User: What surface does this nanobody cover on its target, an acetyltransferase from Asaia?

Target sequence, possibly one domain of the protein: MQDALRIARISTEDCLPLRREVLWPALTEDECRVPQDPEATHLGAFVGETLVGCLSLCPIGPGLYQLRKFAVTGRCQGKGIGTQLMREAIDTCRVLGVTRLELDARSTARGFYEKFAMQPMGDLFFKGPIEHQRMALVL

Starting nanobody: QVQLVESGGGLVQAEGSLRLSCLVSGDTSGIYGAGWYRQAPGKQREFVARIWSSGITFYADSVRGRFTISKDNSKKTLYLQMGSLQPEDTAVYYCRLGQFTAYWGQGTQVTVSS

Here is the predicted structure of the unmutated complex.
Amino acid sequence: MQDALRIARISTEDCLPLRREVLWPALTEDECRVPQDPEATHLGAFVGETLVGCLSLCPIGPGLYQLRKFAVTGRCQGKGIGTQLMREAIDTCRVLGVTRLELDARSTARGFYEKFAMQPMGDLFFKGPIEHQRMALVL
Amino acid sequence: QVQLVESGGGLVQAEGSLRLSCLVSGDTSGIYGAGWYRQAPGKQREFVARIWSSGITFYADSVRGRFTISKDNSKKTLYLQMGSLQPEDTAVYYCRLGQFTAYWGQGTQVTVSS
Repeated sequence: MQDALRIARISTEDCLPLRREVLWPALTEDECRVPQDPEATHLGAFVGETLVGCLSLCPIGPGLYQLRKFAVTGRCQGKGIGTQLMREAIDTCRVLGVTRLELDARSTARGFYEKFAMQPMGDLFFKGPIEHQRMALVL
Repeated sequence: QVQLVESGGGLVQAEGSLRLSCLVSGDTSGIYGAGWYRQAPGKQREFVARIWSSGITFYADSVRGRFTISKDNSKKTLYLQMGSLQPEDTAVYYCRLGQFTAYWGQGTQVTVSS
């Protein structure tokens, strides 16, 4: 029996265990907070009672938001959870009156974001050893 | 370094009520991803209820409408209000904090007599 996927707005605190597990396993949960959290809208994906994915929509200017801290637990990757979170993120931005959504994609993930009509912009750059490309969607 | 202490269990007649408490102490910034599980004699531990910091709650079907999970962040306490208790609710009830690395309490016995 497979539990239904539910996506809902969650709090900063709800994000922390998943950020630790997926993004920053060497940090404590409290250390996974970021300065943008108080103004961000966080979305979470639940399978049953378990939070299996999250992301944060951060205002960075008039009508301009950045998607950050996109994480899906490894055991749930490849099951469409990231796709559903991304769809809900775009819908949430429309409700909030956002006109432009940006993110910094790992170069290996560009294809995933292009499925949502996100377009690359600007030059490639590095965050540590990992190459990134800014992606944008006009809403 | 995180400790969970359950209280509020006991013997109660069918159709009665109990309120369980779970005091969280130690190196944690709050109560999130918290819940209750129970284990009847000879059975596997089963999910009862969970509450997230956002207020989102989940209940096992067997307790929906009868049990209410809640929390008080200022007291670092998780609660389970149990109503309309039946003999099949007899179990050791455990408080749980966390999702991937879970902390468990030692449990509190709830016995429902017919």

Reply: It covers a patch where helices meet strands and loops. The target's helices present Glu13, Asp14, Pro17, Leu18, Glu21 and Glu29, its strands Phe46, Thr50 and Leu51, and its loops Ile10, Ser11, Gly48 and Glu49, mixing acidic and hydrophobic side chains. The binder meets them with its three variable loops, CDR1 to CDR3, and some framework.

All structures and outcomes here are computational predictions, with no binding measured experimentally. Numbering runs sequentially along each chain, without an antibody scheme. Each step makes replacements in the binder and is compared with the template, the most favorable design up to that point.

User: What does Ser53Lys do in CDR2?

Reply: It is predicted to destabilize the complex. The binder's Ser53 hydrogen-bonds to the target's Ser11 and makes a backbone hydrogen bond with Asp14. With lysine, no reliable binding arrangement emerges. Its long side chain may not fit, despite the acids nearby.

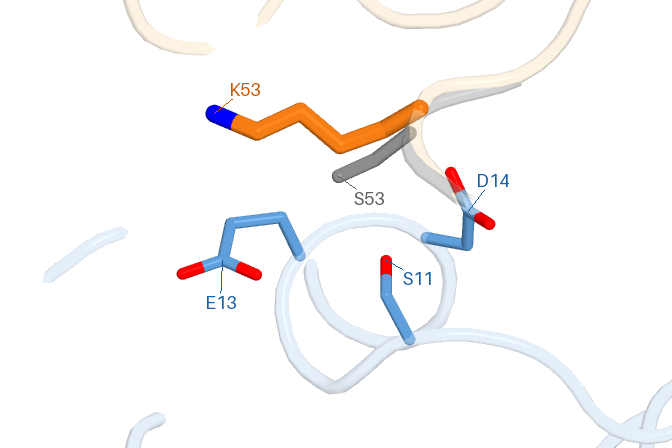
Ser53Lys near target Ser11, Glu13 and Asp14, with the old side chain gray, the new one orange and target residues blue. These views use one predicted model apiece and draw its polar contacts as dashes; only those that persist from model to model count as bonds in the text.

User: And Ser54Ile, next door?

Reply: This replacement is predicted to be deleterious. Ser54 rests against the target's Ile10 and holds Asp14 through both backbone and side-chain hydrogen bonds. Isoleucine has no hydroxyl to offer the carboxylate, which may be why its placement is uncertain.

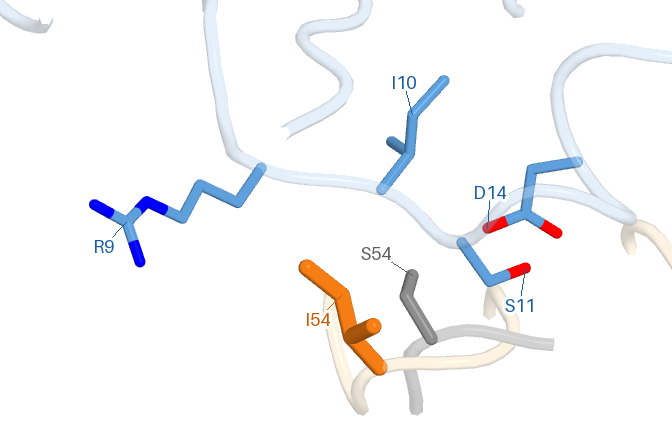
Ser54Ile with target Ile10, Ser11 and Asp14.

User: How does Phe58Arg fare?

Reply: It is predicted to destabilize the complex greatly. This CDR2 ring lies against the target's Phe46, Gly48 and Glu49. Arginine could in principle pair with the glutamate, but the variant finds no dependable fit, suggesting that the flat hydrophobic surface matters more.

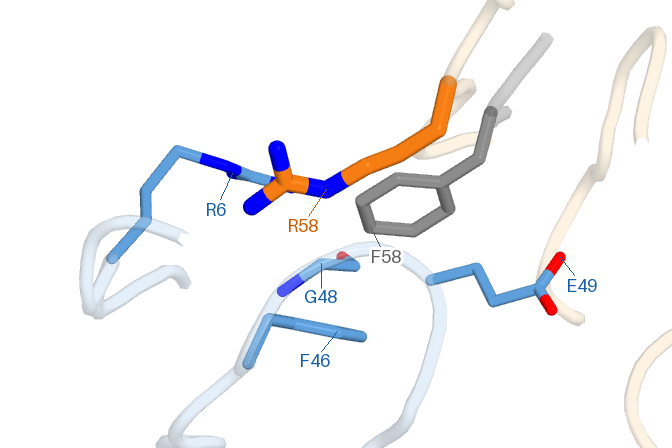
Phe58Arg beside target Phe46, Gly48 and Glu49.

User: What about Ile56Thr?

Reply: The step is predicted to be deleterious. Ile56, also in CDR2, presses on the target's Phe46. Threonine keeps the branched shape but is smaller and polar, probably a poorer partner for that ring, and its contacts cannot be assigned with confidence.

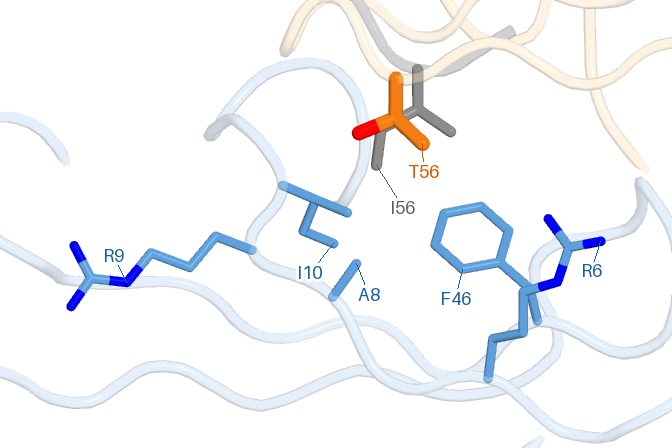
Ile56Thr near target Arg6, Ile10 and Phe46.

User: What happens with Ser53Ala?

Reply: It is predicted to stabilize the complex, and it enters the template. Alanine keeps the backbone bond with the target's Asp14 and gives up the bond to Ser11, while the binder's Gln99 loses its packing against Thr50. Those losses do not explain a gain, but alongside the lysine result they suggest that small size matters more here than a hydroxyl.

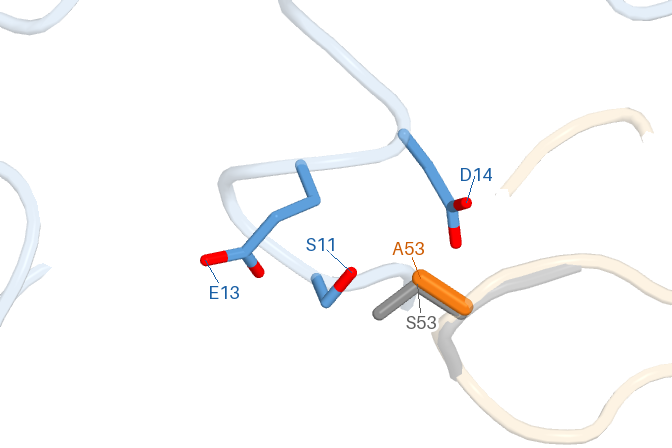
Ser53Ala with target Ser11, Glu13 and Asp14.

User: What does Gly30Ser do in CDR1?

Reply: It is predicted to be neutral, so the template keeps glycine. Gly30 has no lasting contact with the target. Serine grazes Glu13, while the binder's Tyr32 stops packing against that same residue, possibly an even trade.

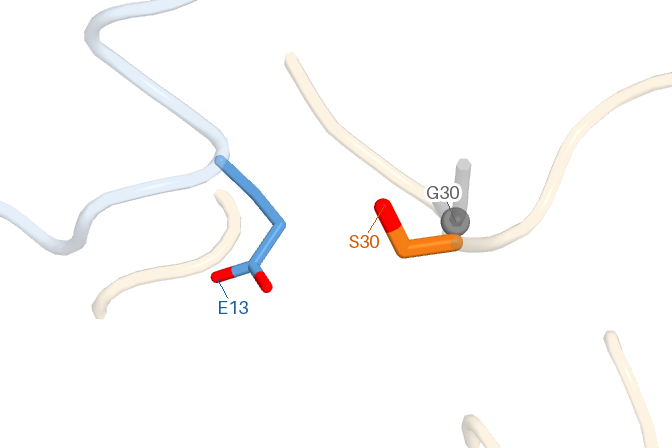
Gly30Ser beside target Glu13.

User: And Ser29Asp?

Reply: That is predicted to be strongly deleterious. The binder's Ser29 only skims the target's Glu13, Asp30 and Arg33, yet aspartate leaves the docking unresolved. A negative charge near two acids may cost more than the arginine can repay.

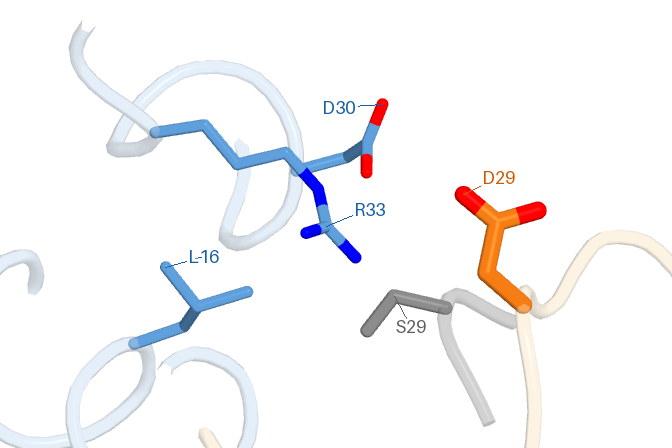
Ser29Asp overlaid on the template's pose, with target Leu16, Asp30 and Arg33.

User: How about Ser54Asn?

Reply: Asparagine is predicted to destabilize the complex severely, and no trustworthy arrangement is found. It can donate hydrogen bonds, but its larger amide probably cannot match serine's geometry between the target's Ile10 and Asp14. Polarity alone seems insufficient.

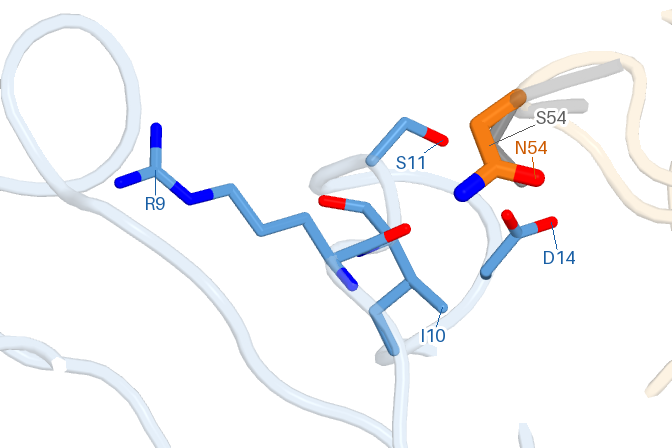
Ser54Asn overlaid on the template's pose, near target Ile10 and Asp14.

User: What if Ser29Leu, Phe100Tyr and Thr101Gly come together?

Reply: The set is predicted to be highly deleterious. In the template, CDR3's Phe100 sits against the target's helical Pro17, Leu18 and Glu21, Thr101 brushes Arg20, and Ser29 lightly meets Glu13, Asp30 and Arg33. The variant has no reliable pose. An added hydroxyl, a bulkier CDR1 or a looser CDR3 could each be responsible.

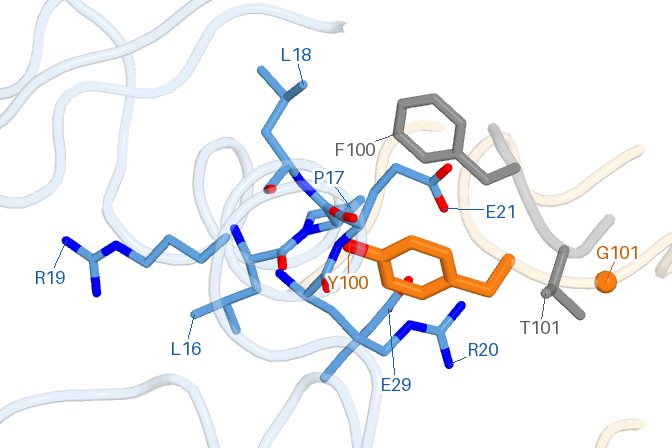
Phe100Tyr and Thr101Gly overlaid on the template's pose, with target Pro17, Leu18, Arg20 and Glu21.

User: And Thr57Asp with Phe58Lys and Gln99Tyr?

Reply: Together they are predicted to destabilize the complex greatly, leaving its geometry uncertain. The binder's Thr57 only grazes the target's Arg6, but the step also removes the ring covering Phe46, Gly48 and Glu49, and the glutamine bonded to Leu51's backbone. Lysine at 58 echoes the arginine result, though its share cannot be separated.

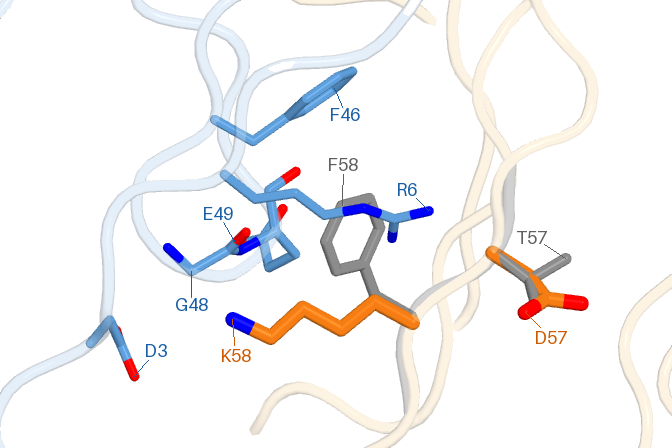
Phe58Lys and Thr57Asp overlaid on the template's pose, with target Arg6, Phe46 and Glu49.

User: What is the effect of Ser54Pro?

Reply: It is predicted to be very deleterious, with no convincing placement on the target. Proline has neither a hydroxyl nor a backbone NH, so it likely forfeits both of serine's bonds with Asp14, and it may distort CDR2.

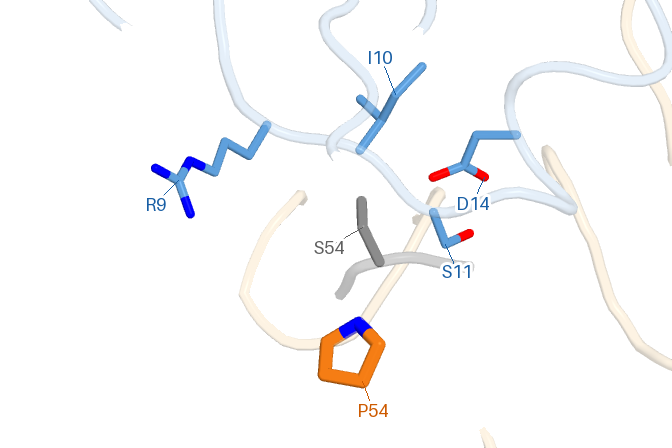
Ser54Pro overlaid on the template's pose, beside target Ile10 and Asp14.

User: And Gly33Pro, in CDR1?

Reply: This one is predicted to be beneficial and joins the template. Neither glycine nor proline touches the target steadily. The binder's neighboring Tyr32 actually loses its packing with Glu13 and Pro17 and its hydrogen bond to Glu29. The contacts therefore do not account for the gain; proline may stiffen the loop in a useful shape.

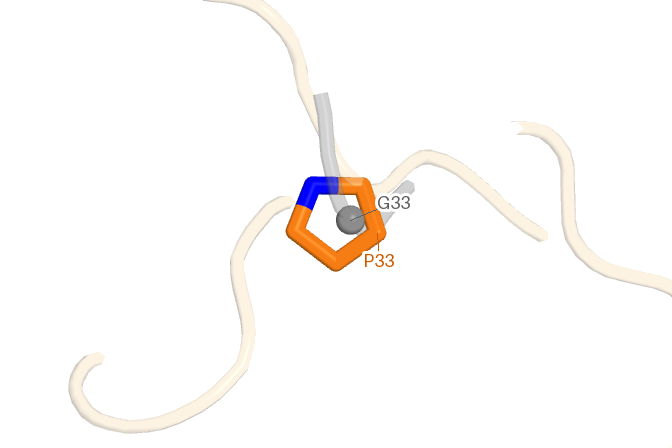
Gly33Pro, with no target residue close enough to be drawn.

User: What does Arg50Gly do?

Reply: It is predicted to destabilize the complex sharply. Arg50, in CDR2, forms a salt bridge with the target's Glu49 in the starting design; in the current template it lies along that residue and hydrogen-bonds to its backbone. Glycine can supply none of this, which plausibly explains why no clear pose survives.

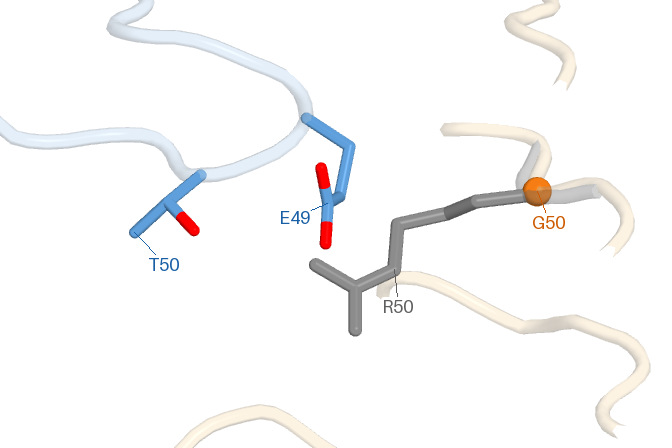
Arg50Gly overlaid on the template's pose, with target Glu49 and Thr50.

User: How does Ile56Gln turn out?

Reply: It is predicted to be strongly deleterious. Glutamine still touches the target's Phe46 and adds a hydrogen bond to Arg6, which the binder's Phe58 now also contacts. These additions do not explain the decline. As with threonine, a polar group probably serves Phe46 less well than isoleucine's hydrocarbon.

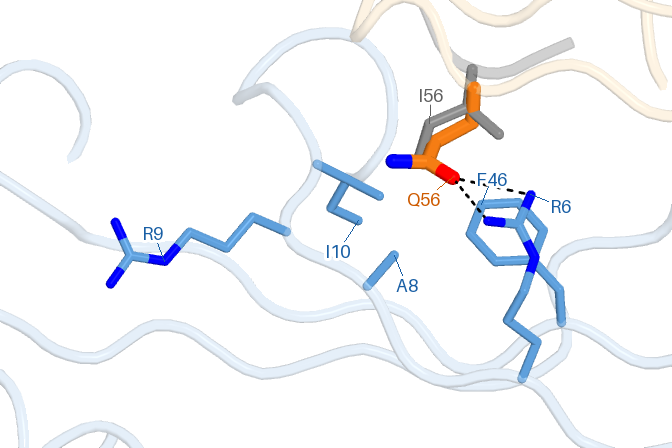
Ile56Gln with target Arg6 and Phe46.

User: What about Thr28Ile, Gly30Ser and Trp52Tyr together?

Reply: They are predicted to stabilize the complex greatly, and all three pass into the template. In CDR2, Tyr52 keeps tryptophan's packing against the target's Asp14, Phe46 and Leu51 and adds hydrogen bonds to the backbones of Glu49 and Leu51. Position 28 has no steady contact before or after, and Ser30 merely brushes Glu29.

A ring that both covers hydrophobic surface and satisfies backbone groups is an appealing explanation, especially as Gly30Ser alone is predicted to be neutral in an earlier template. Still, no variant isolates the tyrosine, so the gain belongs to the set.

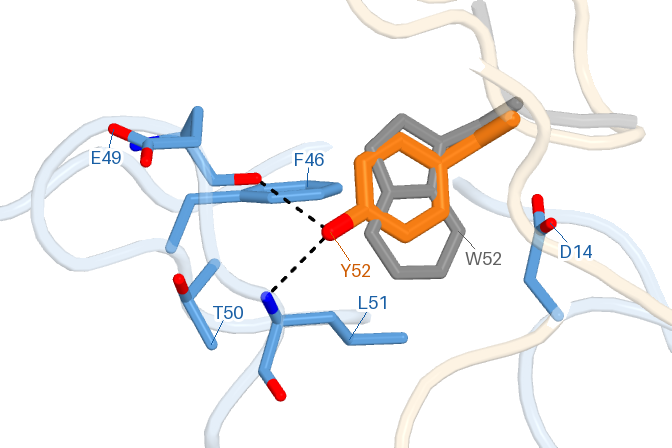
Trp52Tyr among target Asp14, Phe46, Glu49 and Leu51.

User: And Ala53Ser, Ile56Val and Gln99Glu?

Reply: This combination is predicted to be highly deleterious. Ser53 regains its bond to the target's Ser11, Val56 still meets Phe46, and the binder's Thr57 gains a backbone bond with Arg6. In CDR3, however, Glu99 loses glutamine's bond to the Leu51 backbone and only skims Thr50, while Phe100 slips off Leu18. Glutamate lacks the amide donor and adds charge near an acidic surface, but undoing the alanine or trimming the isoleucine may also contribute.

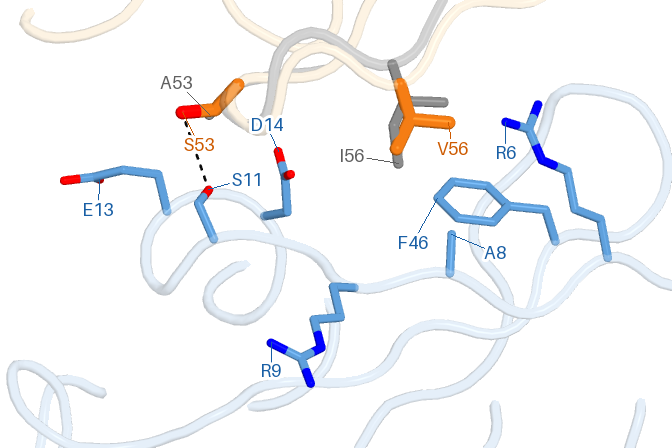
Ile56Val and Ala53Ser with target Arg6, Ser11, Asp14 and Phe46.

User: What comes of Arg50Tyr, Tyr52Phe and Ile56Val?

Reply: The trio is predicted to destabilize the complex severely, and its position on the target is undetermined. It removes the arginine that grips the target's Glu49, drops the hydroxyl that likely bonds to the Glu49 and Leu51 backbones, and shortens the side chain against Phe46. Any of these could matter.

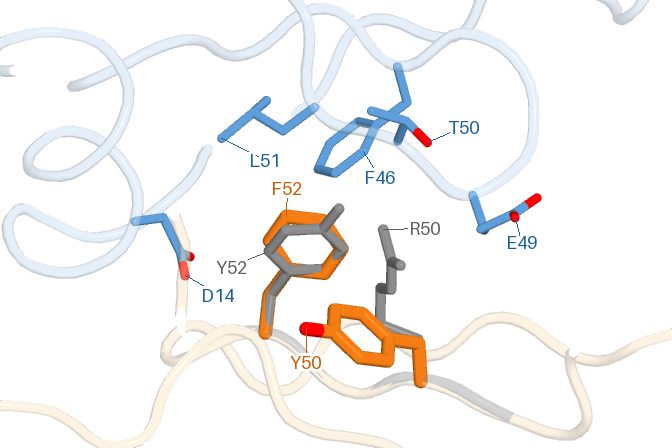
Tyr52Phe and Arg50Tyr overlaid on the template's pose, with target Phe46, Glu49 and Leu51.

User: And Ser30Lys, Ser54Asp and Phe58Tyr?

Reply: These are predicted to be strongly deleterious, with no credible docking. Aspartate at 54 would face the target's Asp14 with like charge, making it a natural suspect. Yet lysine also replaces a light touch on Glu29, and tyrosine adds a hydroxyl to the ring against Phe46, Gly48 and Glu49, so the cause stays open.

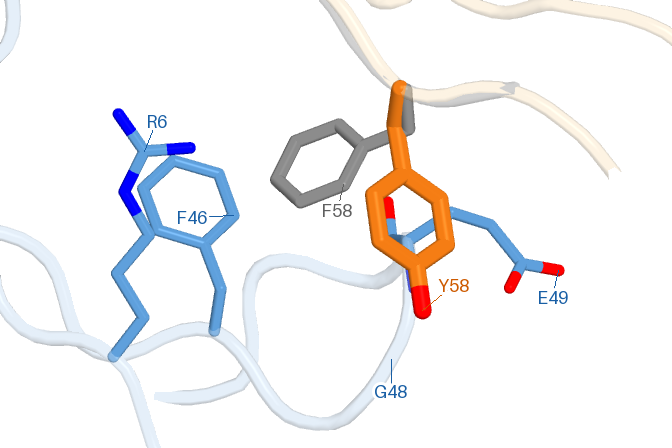
Phe58Tyr overlaid on the template's pose, near target Phe46, Gly48 and Glu49.

User: Which design comes out best overall?

Reply: The one carrying Thr28Ile, Gly30Ser, Gly33Pro, Trp52Tyr and Ser53Ala. It is predicted to form a far more stable complex than the starting nanobody, with a confidently modelled interface.

Its sequence is: QVQLVESGGGLVQAEGSLRLSCLVSGDISSIYPAGWYRQAPGKQREFVARIYASGITFYADSVRGRFTISKDNSKKTLYLQMGSLQPEDTAVYYCRLGQFTAYWGQGTQVTVSS

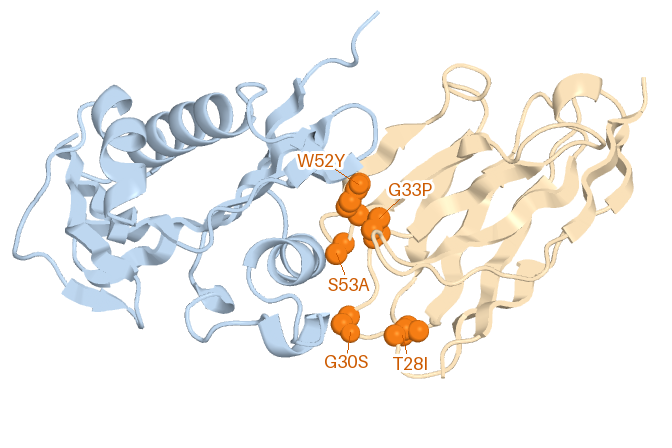
The whole final complex, with the target pale blue, the binder pale orange and side chains that differ from the start as orange spheres.

User: So what does this target want from a binder?

Reply: The predictions favor an interface carried mainly by CDR2. Around the target's Phe46, they favor hydrophobic Ile56 and Phe58, along with Tyr52, which also bonds to exposed backbone. The target's Glu49 is held by Arg50, with framework Phe47 alongside. At Asp14 they favor small residues: alanine at 53 and a hydrogen-bonding serine at 54.

In CDR3, the favored design keeps Gln99's neutral amide for the Leu51 backbone and Phe100's ring for Pro17, Leu18 and Glu21, although both are varied only in combinations. In CDR1, proline at 33 is favored without a steady target contact.

The predictions argue against lysine at 53, any of the tried substitutes for Ser54, polar residues at 56, positive charge at 58, an acid at 29 and removing the Arg50 side chain. On this surface, they appear to reward close fit and well-placed hydrogen bonds more than extra contacts or added positive charge.